Scientist: The target is bacterial excinuclease ABC subunit C: MKNVHQYYVYILASKIRGTLYIGMTNDLQRRVYEHKMGITKGFTSKYGVNKLIYFETFKDVNEAIEREKRLKKWNRAWKIELFEKNNPSWQDLAKDWYDDILTD

The starting binder is a nanobody: EVQLVESGGGLVQAGGSLRLSCAASGFTIGNHLATWYRQAPGKEREWVAAIFADGVTYYADSVKGRFTISRDNSKNTVYLQMNSLKPEDTAVYYCNVPTLTPSGSTETYWGQGTQVTVSS

Modelled complex:
């Protein structure tokens, strides 16, 4: 039986070297879809911050909450250093998840 | 080791029904977004329906009200119930699952496809 709950702390960008947003969710693929569709009213929809450039996975919700809080307090340079280690070109990790589901 | 196997395609008359299955092995399909795509000869691949891990579903306008995507986690299988089939639904149907790894990466899996032919 694989009834595993997963939690995600993630970073969105508007574009390469653009605006960053940090969030937490229990369903990353649905949450990123919502950001890309502009369903989530607020900062990310206002500034087009919808490209998934980084995520971390947790089994414990409290660890995810603490990680999110810590990352939000980091300065921009530290956030960039974190994700550029494995994603130096700021590629959208979700670029092929939705193909034609998203309409521009 | 990871495998997606589609089944349930076939020849059916217009107005008929088919149920497609996408059976996963080597990972838990219910933890991930699952999407049905289709591709007719000479046409670009188009998405059909999607189901998220939390059960939320979306449909292309061309199939709304006729097709239903669903999942049975006990069988590790995603389904596409296709009703009121039209000749324009004729295509190879593919199951697609973009997965999230614990290491912070993503890998996308595709099935082999199953042919659906709707005769007029």
């Amino acid at each position: 039986m694989k009834n595993v709950h997963q939690y995600y702390v993630y970073i969105l960008a508007s574009k390469i070297r653009g605006t960053l947003y940090i969030g937490m969710t229990n369903d990353l693929q649905r949450r990123v879809y919502e950001h890309k569709m502009g369903i989530t009213k607020g900062f990310t929809s206002k500034y087009g911050v919808n490209k998934l450039i980084y995520f971390e996975t947790f089994k414990d919700v409290n660890e995810a909450i603490e990680r999110e809080k810590r990352l939000k307090k980091w300065n921009r340079a530290w956030k960039i250093e974190l994700f550029e280690k494995n994603n130096p070109s700021w590629q959208d990790l979700a670029k092929d998840w939705y193909d034609d589901i998203l309409t521009d | 080791e990871v495998q997606l196997v589609e089944s349930g395609g076939g020849l059916v008359q217009a107005g008929g029904s088919l149920r497609l299955s996408c059976a996963a092995s080597g990972f838990t399909i219910g933890n991930h977004l699952a999407t049905w795509y289709r591709q007719a000869p000479g046409k670009e691949r188009e998405w059909v329906a999607a189901i998220f891990a939390d059960g939320v579903t979306y449909y292309a306008d061309s199939v709304k009200g006729r097709f239903t995507i669903s999942r049975d986690n006990s069988k590790n299988t995603v389904y596409l119930q296709m009703n009121s089939l039209k000749p324009e639904d004729t295509a190879v149907y593919y199951c697609n699952v973009p997965t999230l790894t614990p290491s912070g990466s993503t890998e996308t899996y595709w099935g082999q496809g199953t042919q659906v032919t709707v005769s007029s």

Where do they meet?

Colleague: The site includes the target's N-terminus, a helix carrying Q29, R30 and Y33, strand residues Y8 and F55, and a loop with W97, Y98 and D99. Structures and binding effects alike are computed, not measured. Numbering is sequential along each chain. Changed positions are always the binder's, and the residues they touch are the target's.

Scientist: Binder T28 rests on target K2, and P102 grazes T57. Should I expect T to I at position 28 and P to L at 102 to boost binding?

Colleague: No, expect essentially no change, so the start remains the parent, the best design so far. L102 settles against T57 while I28 only brushes K2 and V4, perhaps an even trade.

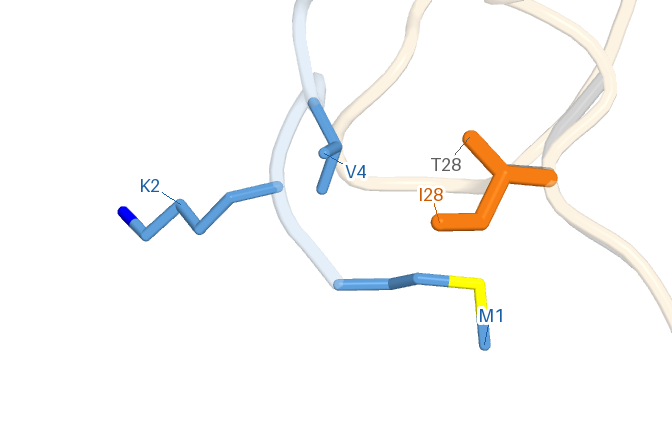
T to I at 28, with the old side chain gray, the new orange, and target M1, K2 and V4 blue. Here and below, any dashes link polar atoms that lie close in one sampled model; only those that persist from model to model count as bonds in the text.

Scientist: Binder D54 forms a salt bridge with R30, Y58 lies on Y33, and L100 sits among Y8, L28, Q29, F55 and W97. Assess whether D to T at position 54, Y to L at 58 and L to M at 100 damage binding.

Colleague: They do; predicted binding suffers badly. No reliable pose emerges, so contacts cannot explain why.

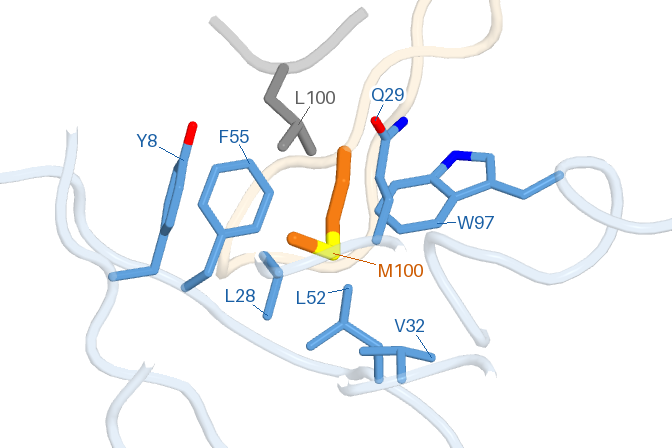
L to M at 100, overlaid on the parent's pose near target Y8, F55 and W97.

Scientist: Binder F52 contacts Q29, R30, Y33 and Y98, while A53 skims D27. Are F to Y at position 52 and A to E at 53 likely to make the binder stickier?

Colleague: No, likely far less sticky. Its placement is uncertain, but glutamate may repel target D27, or the added hydroxyl may fit poorly.

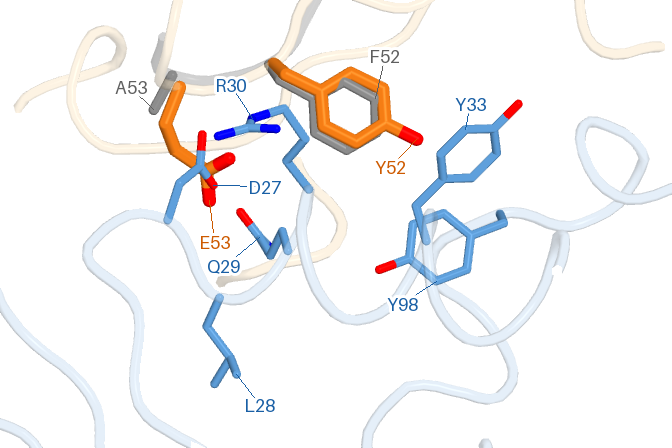
F to Y at 52 and A to E at 53, overlaid on the parent's pose near target D27 and Y33.

Scientist: Binder T28 meets K2, and S105 grazes F55. Would T to H at position 28 and S to A at 105 leave it binding any differently from the parent?

Colleague: No, essentially no differently in the prediction, and the parent stays. H28 brushes K2 and A105 brushes F55, apparently adding little.

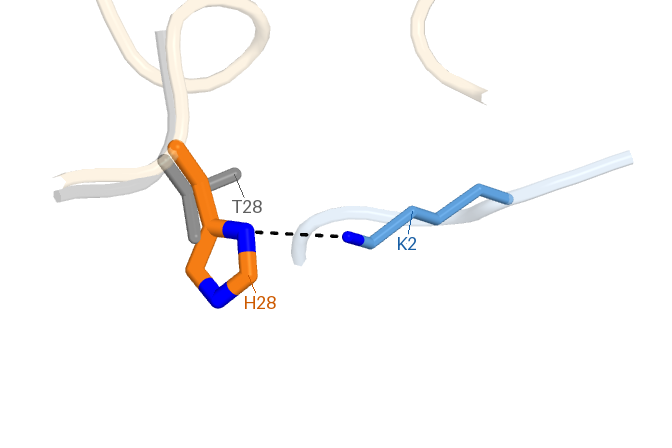
T to H at 28, beside target K2.

Scientist: Binder H32 skims Q29, S105 skims F55, and T106 rests on W97. Are H to S at position 32, S to R at 105 and T to I at 106 likely to strengthen binding?

Colleague: No, they probably weaken it. R105 finds no lasting partner. I106 still meets W97, but binder P98 loses its packing there, which may contribute.

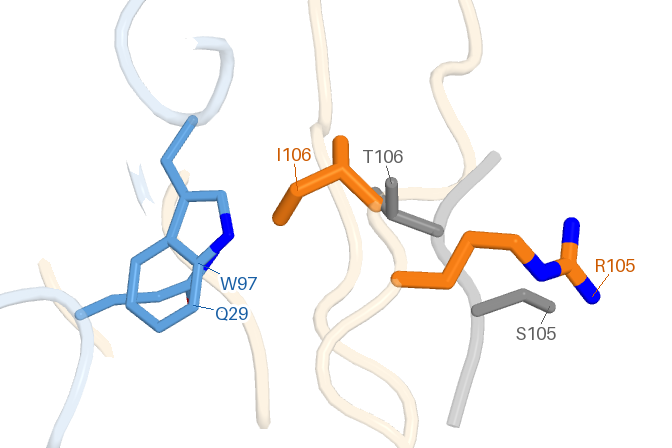
T to I at 106 and S to R at 105 near target Q29 and W97, with the parent overlaid on the new pose.

Scientist: In CDR3, L100 nestles among Y8, F55 and W97, while T101 and P102 graze T57. What do L to R at position 100, T to K at 101 and P to R at 102 do to binding?

Colleague: They weaken predicted binding sharply, leaving no trustworthy pose. That largely hydrophobic pocket probably resists arginine, though any of the three charges could contribute.

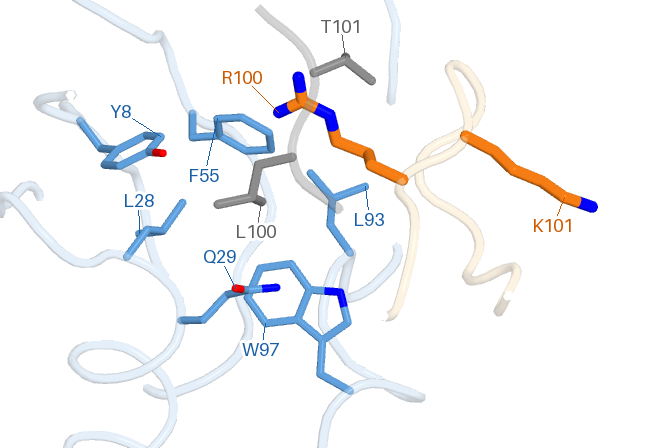
L to R at 100 and T to K at 101, overlaid on the parent's pose near target F55 and W97.

Scientist: Should I expect just S to R at position 105, beside F55, and T to I at 106, against W97, to boost binding?

Colleague: No, expect a decline, even with H32 intact. R105 again lacks a partner, and binder P98 again loses its packing on W97, suggesting a disturbed fit around that ring.

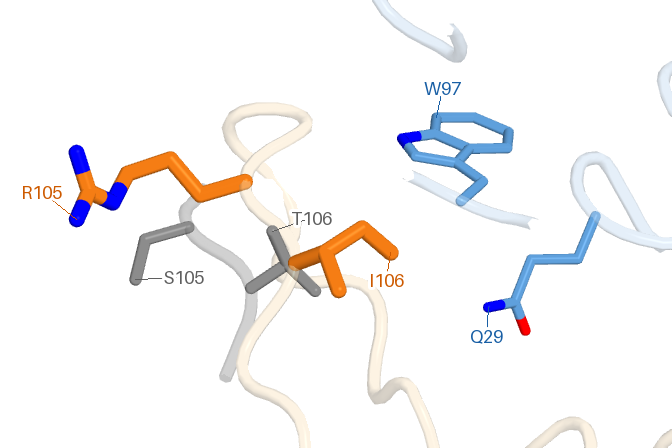
T to I at 106 and S to R at 105 near target Q29 and W97, with the parent overlaid on the new pose.

Scientist: Binder T28 touches K2, L100 occupies the pocket, and S105 skims F55. Assess whether T to Y at position 28, L to M at 100 and S to R at 105 damage binding.

Colleague: They don't; predicted binding improves, and this variant becomes the parent. Y28 spans M1, K2 and N3, M100 keeps the pocket contacts, and R105 only grazes F55. Tyrosine's broad ring may help, but its effect isn't isolated.

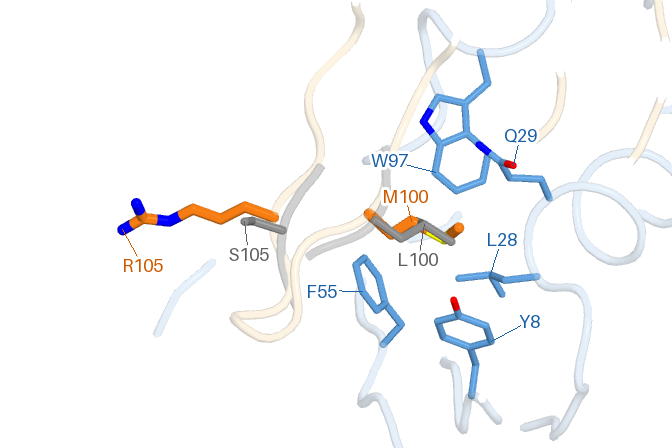
L to M at 100 and S to R at 105, near target Y8, F55 and W97.

Scientist: Binder Y28 covers the N-terminus, A50 brushes I101, and P98 rests on W97, its backbone hydrogen-bonded to Q29. Are Y to N at position 28, A to G at 50 and P to W at 98 likely to make it stickier?

Colleague: No, likely much less sticky, with no dependable placement. Tryptophan may crowd target W97, and asparagine offers less surface than tyrosine.

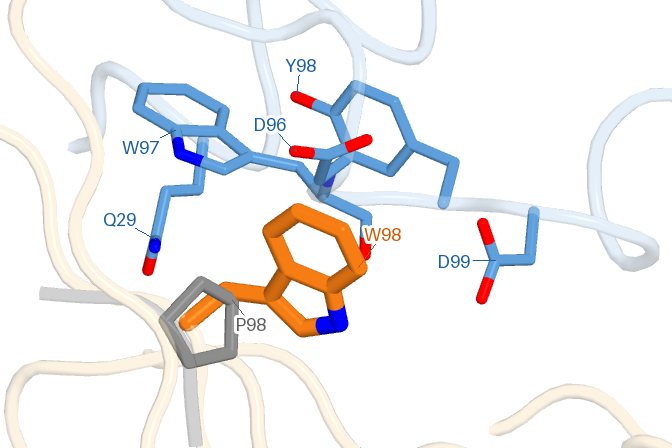
P to W at 98, overlaid on the parent's pose near target Q29 and W97.

Scientist: Binder N31 hydrogen-bonds to V4's backbone, and P98 meets Q29 and W97. Would N to S at position 31 and P to V at 98 leave it binding differently?

Colleague: Yes, more weakly, by prediction. V98 keeps proline's contacts, but S31 loses the V4 bond, perhaps being too short, and binder M100 loses its packing on F55.

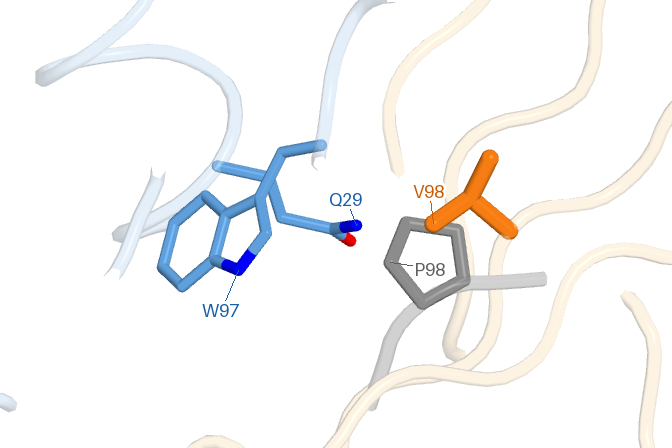
P to V at 98, beside target Q29 and W97.

Scientist: Binder Y28 lies along the N-terminus, M100 fills the pocket, and T106 touches F55, L93 and W97. Are Y to S at position 28, M to L at 100 and T to I at 106 likely to strengthen binding?

Colleague: No, they probably weaken it greatly. S28 lets go of the N-terminus, L100 loses Y8 and Q29, and I106 keeps only W97. Thinner packing is the likely cause.

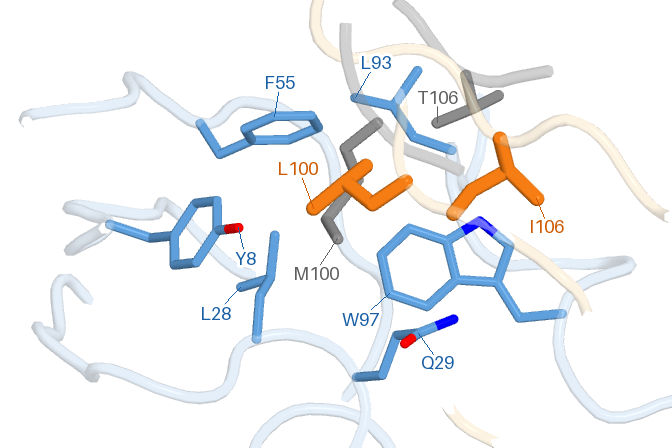
M to L at 100 and T to I at 106, near target F55, L93 and W97.

Scientist: Binder G30 has no regular partner, and Y58 lies on Y33. What do G to S at position 30 and Y to L at 58 do to binding?

Colleague: They strengthen modelled binding, and both carry forward. L58 still meets Y33, while S30 and the binder's framework N73 gain hydrogen bonds to N3, plausibly securing the target's N-terminus.

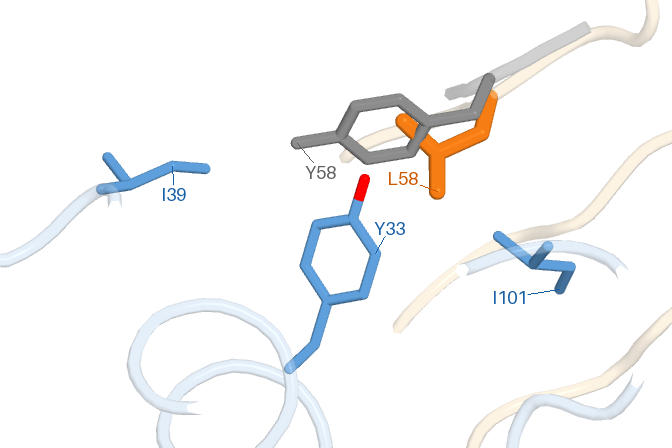
Y to L at 58, near target Y33, I39 and I101.

Scientist: Binder S30 now bonds to N3, and A53 skims D27. Should I expect S to T at position 30 and A to P at 53 to boost binding?

Colleague: No, expect a steep decline. The pose is unresolved; proline might distort CDR2, or threonine's methyl might crowd target N3.

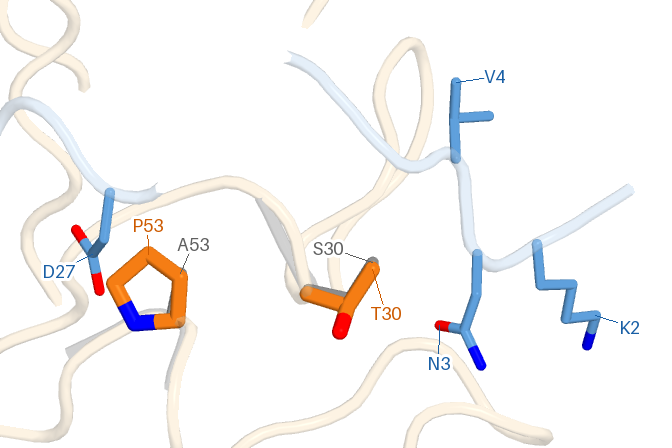
S to T at 30 and A to P at 53, overlaid on the parent's pose near target N3 and D27.

Scientist: Binder H32 grazes Q29, and D54 pairs with R30 but sits near negatively charged D27. Assess whether H to F at position 32 and D to T at 54 damage binding.

Colleague: They don't; computed binding improves, giving a new parent. T54 hydrogen-bonds to both D27 and R30, while F32 brushes Y8 and Q29. Relieved repulsion may outweigh the lost salt bridge, though F32 could contribute. T54, L58 and M100 fared badly together earlier, so context evidently matters.

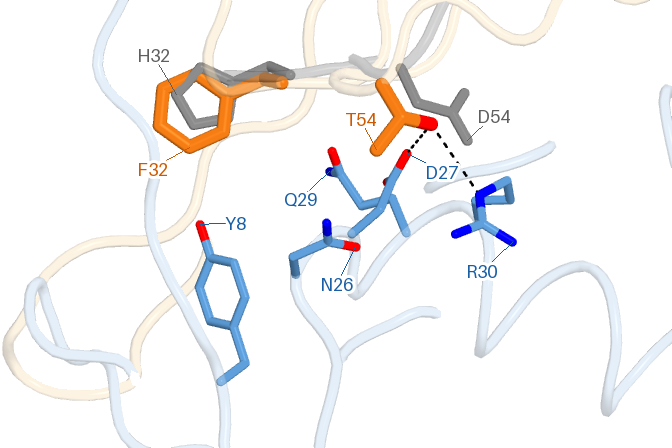
D to T at 54 and H to F at 32, near target Y8, D27 and R30.

Scientist: Binder N31 lightly touches V4 and its neighbours, L58 meets Y33, and R105 skims F55. Are N to G at position 31, L to Y at 58 and R to S at 105 likely to make it stickier?

Colleague: No, likely less sticky. Y58 and S105 keep those partners, but G31 grazes only Q29. Hydrogen bonds from binder W47 to D100 and binder T106 to W97 disappear, possibly explaining the decline.

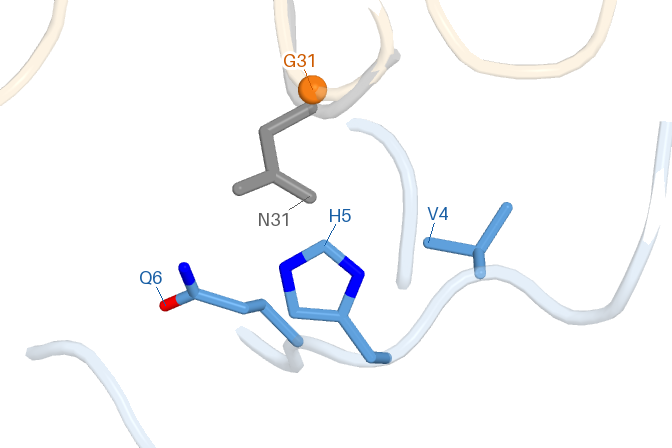
N to G at 31, near target V4, H5 and Q6.

Scientist: In CDR1, F32 brushes Y8 and Q29, while L33 presses against Q29 and Y98. Would F to N at position 32 and L to S at 33 leave it binding differently?

Colleague: Yes, far more weakly in the prediction, without a convincing pose. Small, polar serine probably cannot replace leucine's packing, though N32 may share the blame.

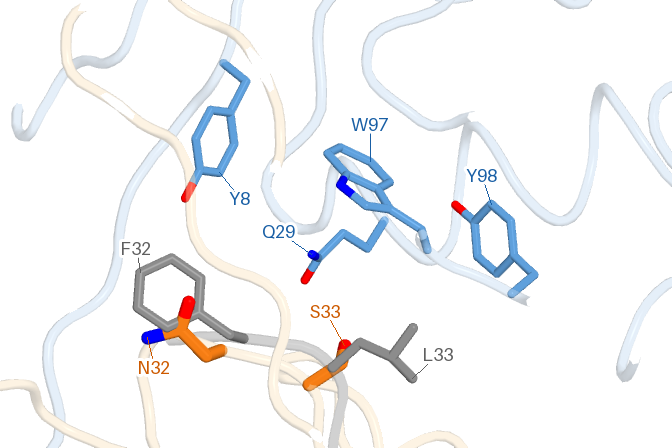
L to S at 33 and F to N at 32, overlaid on the parent's pose near target Q29 and Y98.

Scientist: With binder L33 against Q29 and Y98, and P102 grazing T57, are L to V at position 33 and P to A at 102 likely to strengthen binding?

Colleague: No, they probably weaken it severely. Placement is uncertain; valine may be too short, or losing proline may loosen CDR3.

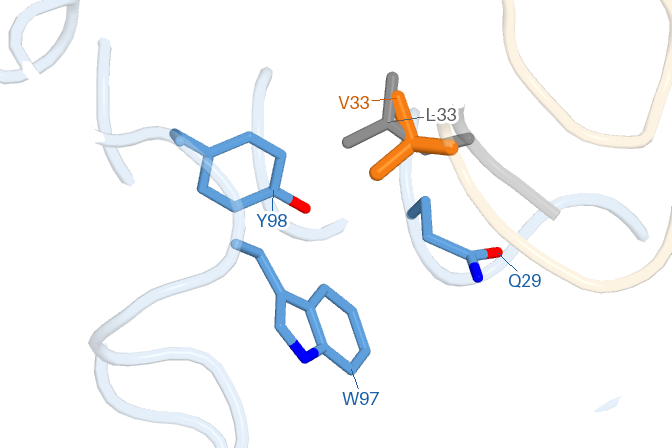
L to V at 33, near target Q29, W97 and Y98.

Scientist: Binder A53 skims D27, P98 rests on W97, and R105 brushes F55. What do A to N at position 53, P to L at 98 and R to L at 105 do to binding?

Colleague: They greatly weaken predicted binding. N53 gains hydrogen bonds to N26 and D27, L98 keeps proline's contacts, and L105 has no stable partner. However, the framework loses its salt bridge to D99 and its backbone bond to D100, which may outweigh the gains.

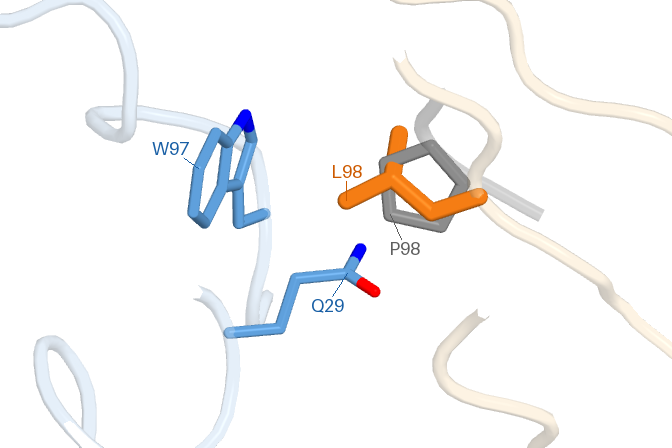
P to L at 98, beside target Q29 and W97.

Scientist: Binder L33 contacts Q29 and Y98, and G104 grazes F55 and L93. Should I expect L to K at position 33 and G to F at 104 to boost binding?

Colleague: No, expect a large decline, with no reliable pose. Burying lysine's charge could be costly, and phenylalanine may not fit where glycine does.

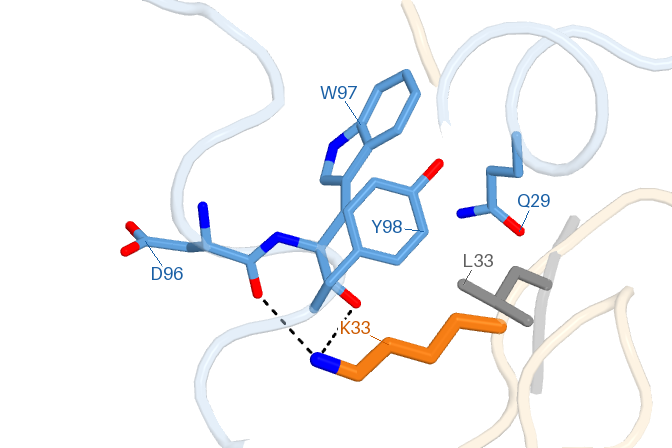
L to K at 33, near target Q29, W97 and Y98.

Scientist: Which design is best overall?

Colleague: The one carrying Y28, S30, F32, T54, L58, M100 and R105. Its modelled interface is confident, and it is predicted to bind far better than the start: EVQLVESGGGLVQAGGSLRLSCAASGFYISNFLATWYRQAPGKEREWVAAIFATGVTLYADSVKGRFTISRDNSKNTVYLQMNSLKPEDTAVYYCNVPTMTPSGRTETYWGQGTQVTVSS

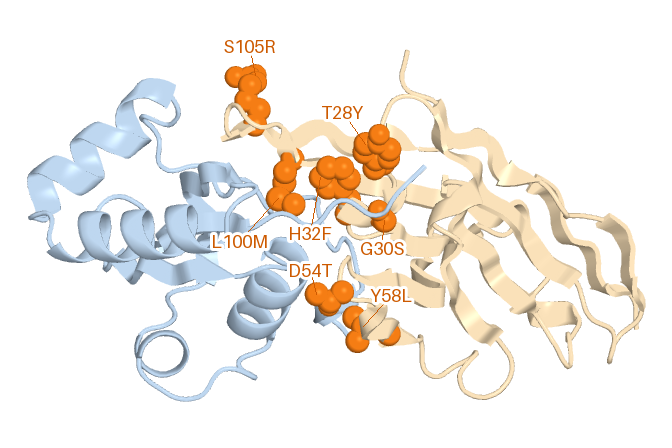
The final complex, with the target pale blue, the binder pale orange and side chains differing from the start as orange spheres.

Scientist: So what does this target want from a binder?

Colleague: The predictions favor a hydrophobic centre: binder M100 in the pocket lined by Y8, F55 and W97, L33 against Q29 and Y98, and F52 and L58 along the helix. They favor binder P98 and T106 beside W97, a neutral hydrogen-bonding side chain at 54 facing D27 and R30, and a broad ring at 28 with serine at 30 for the N-terminus. Framework Y37, R45 and W47 hold the target's acidic stretch around D99 and D100.

They disfavor variants that put charge at 33 or 100, shrink L33 or N31, enlarge A53, replace P98 or place isoleucine at 106. Since the changes come in groups, each single-position preference remains an inference.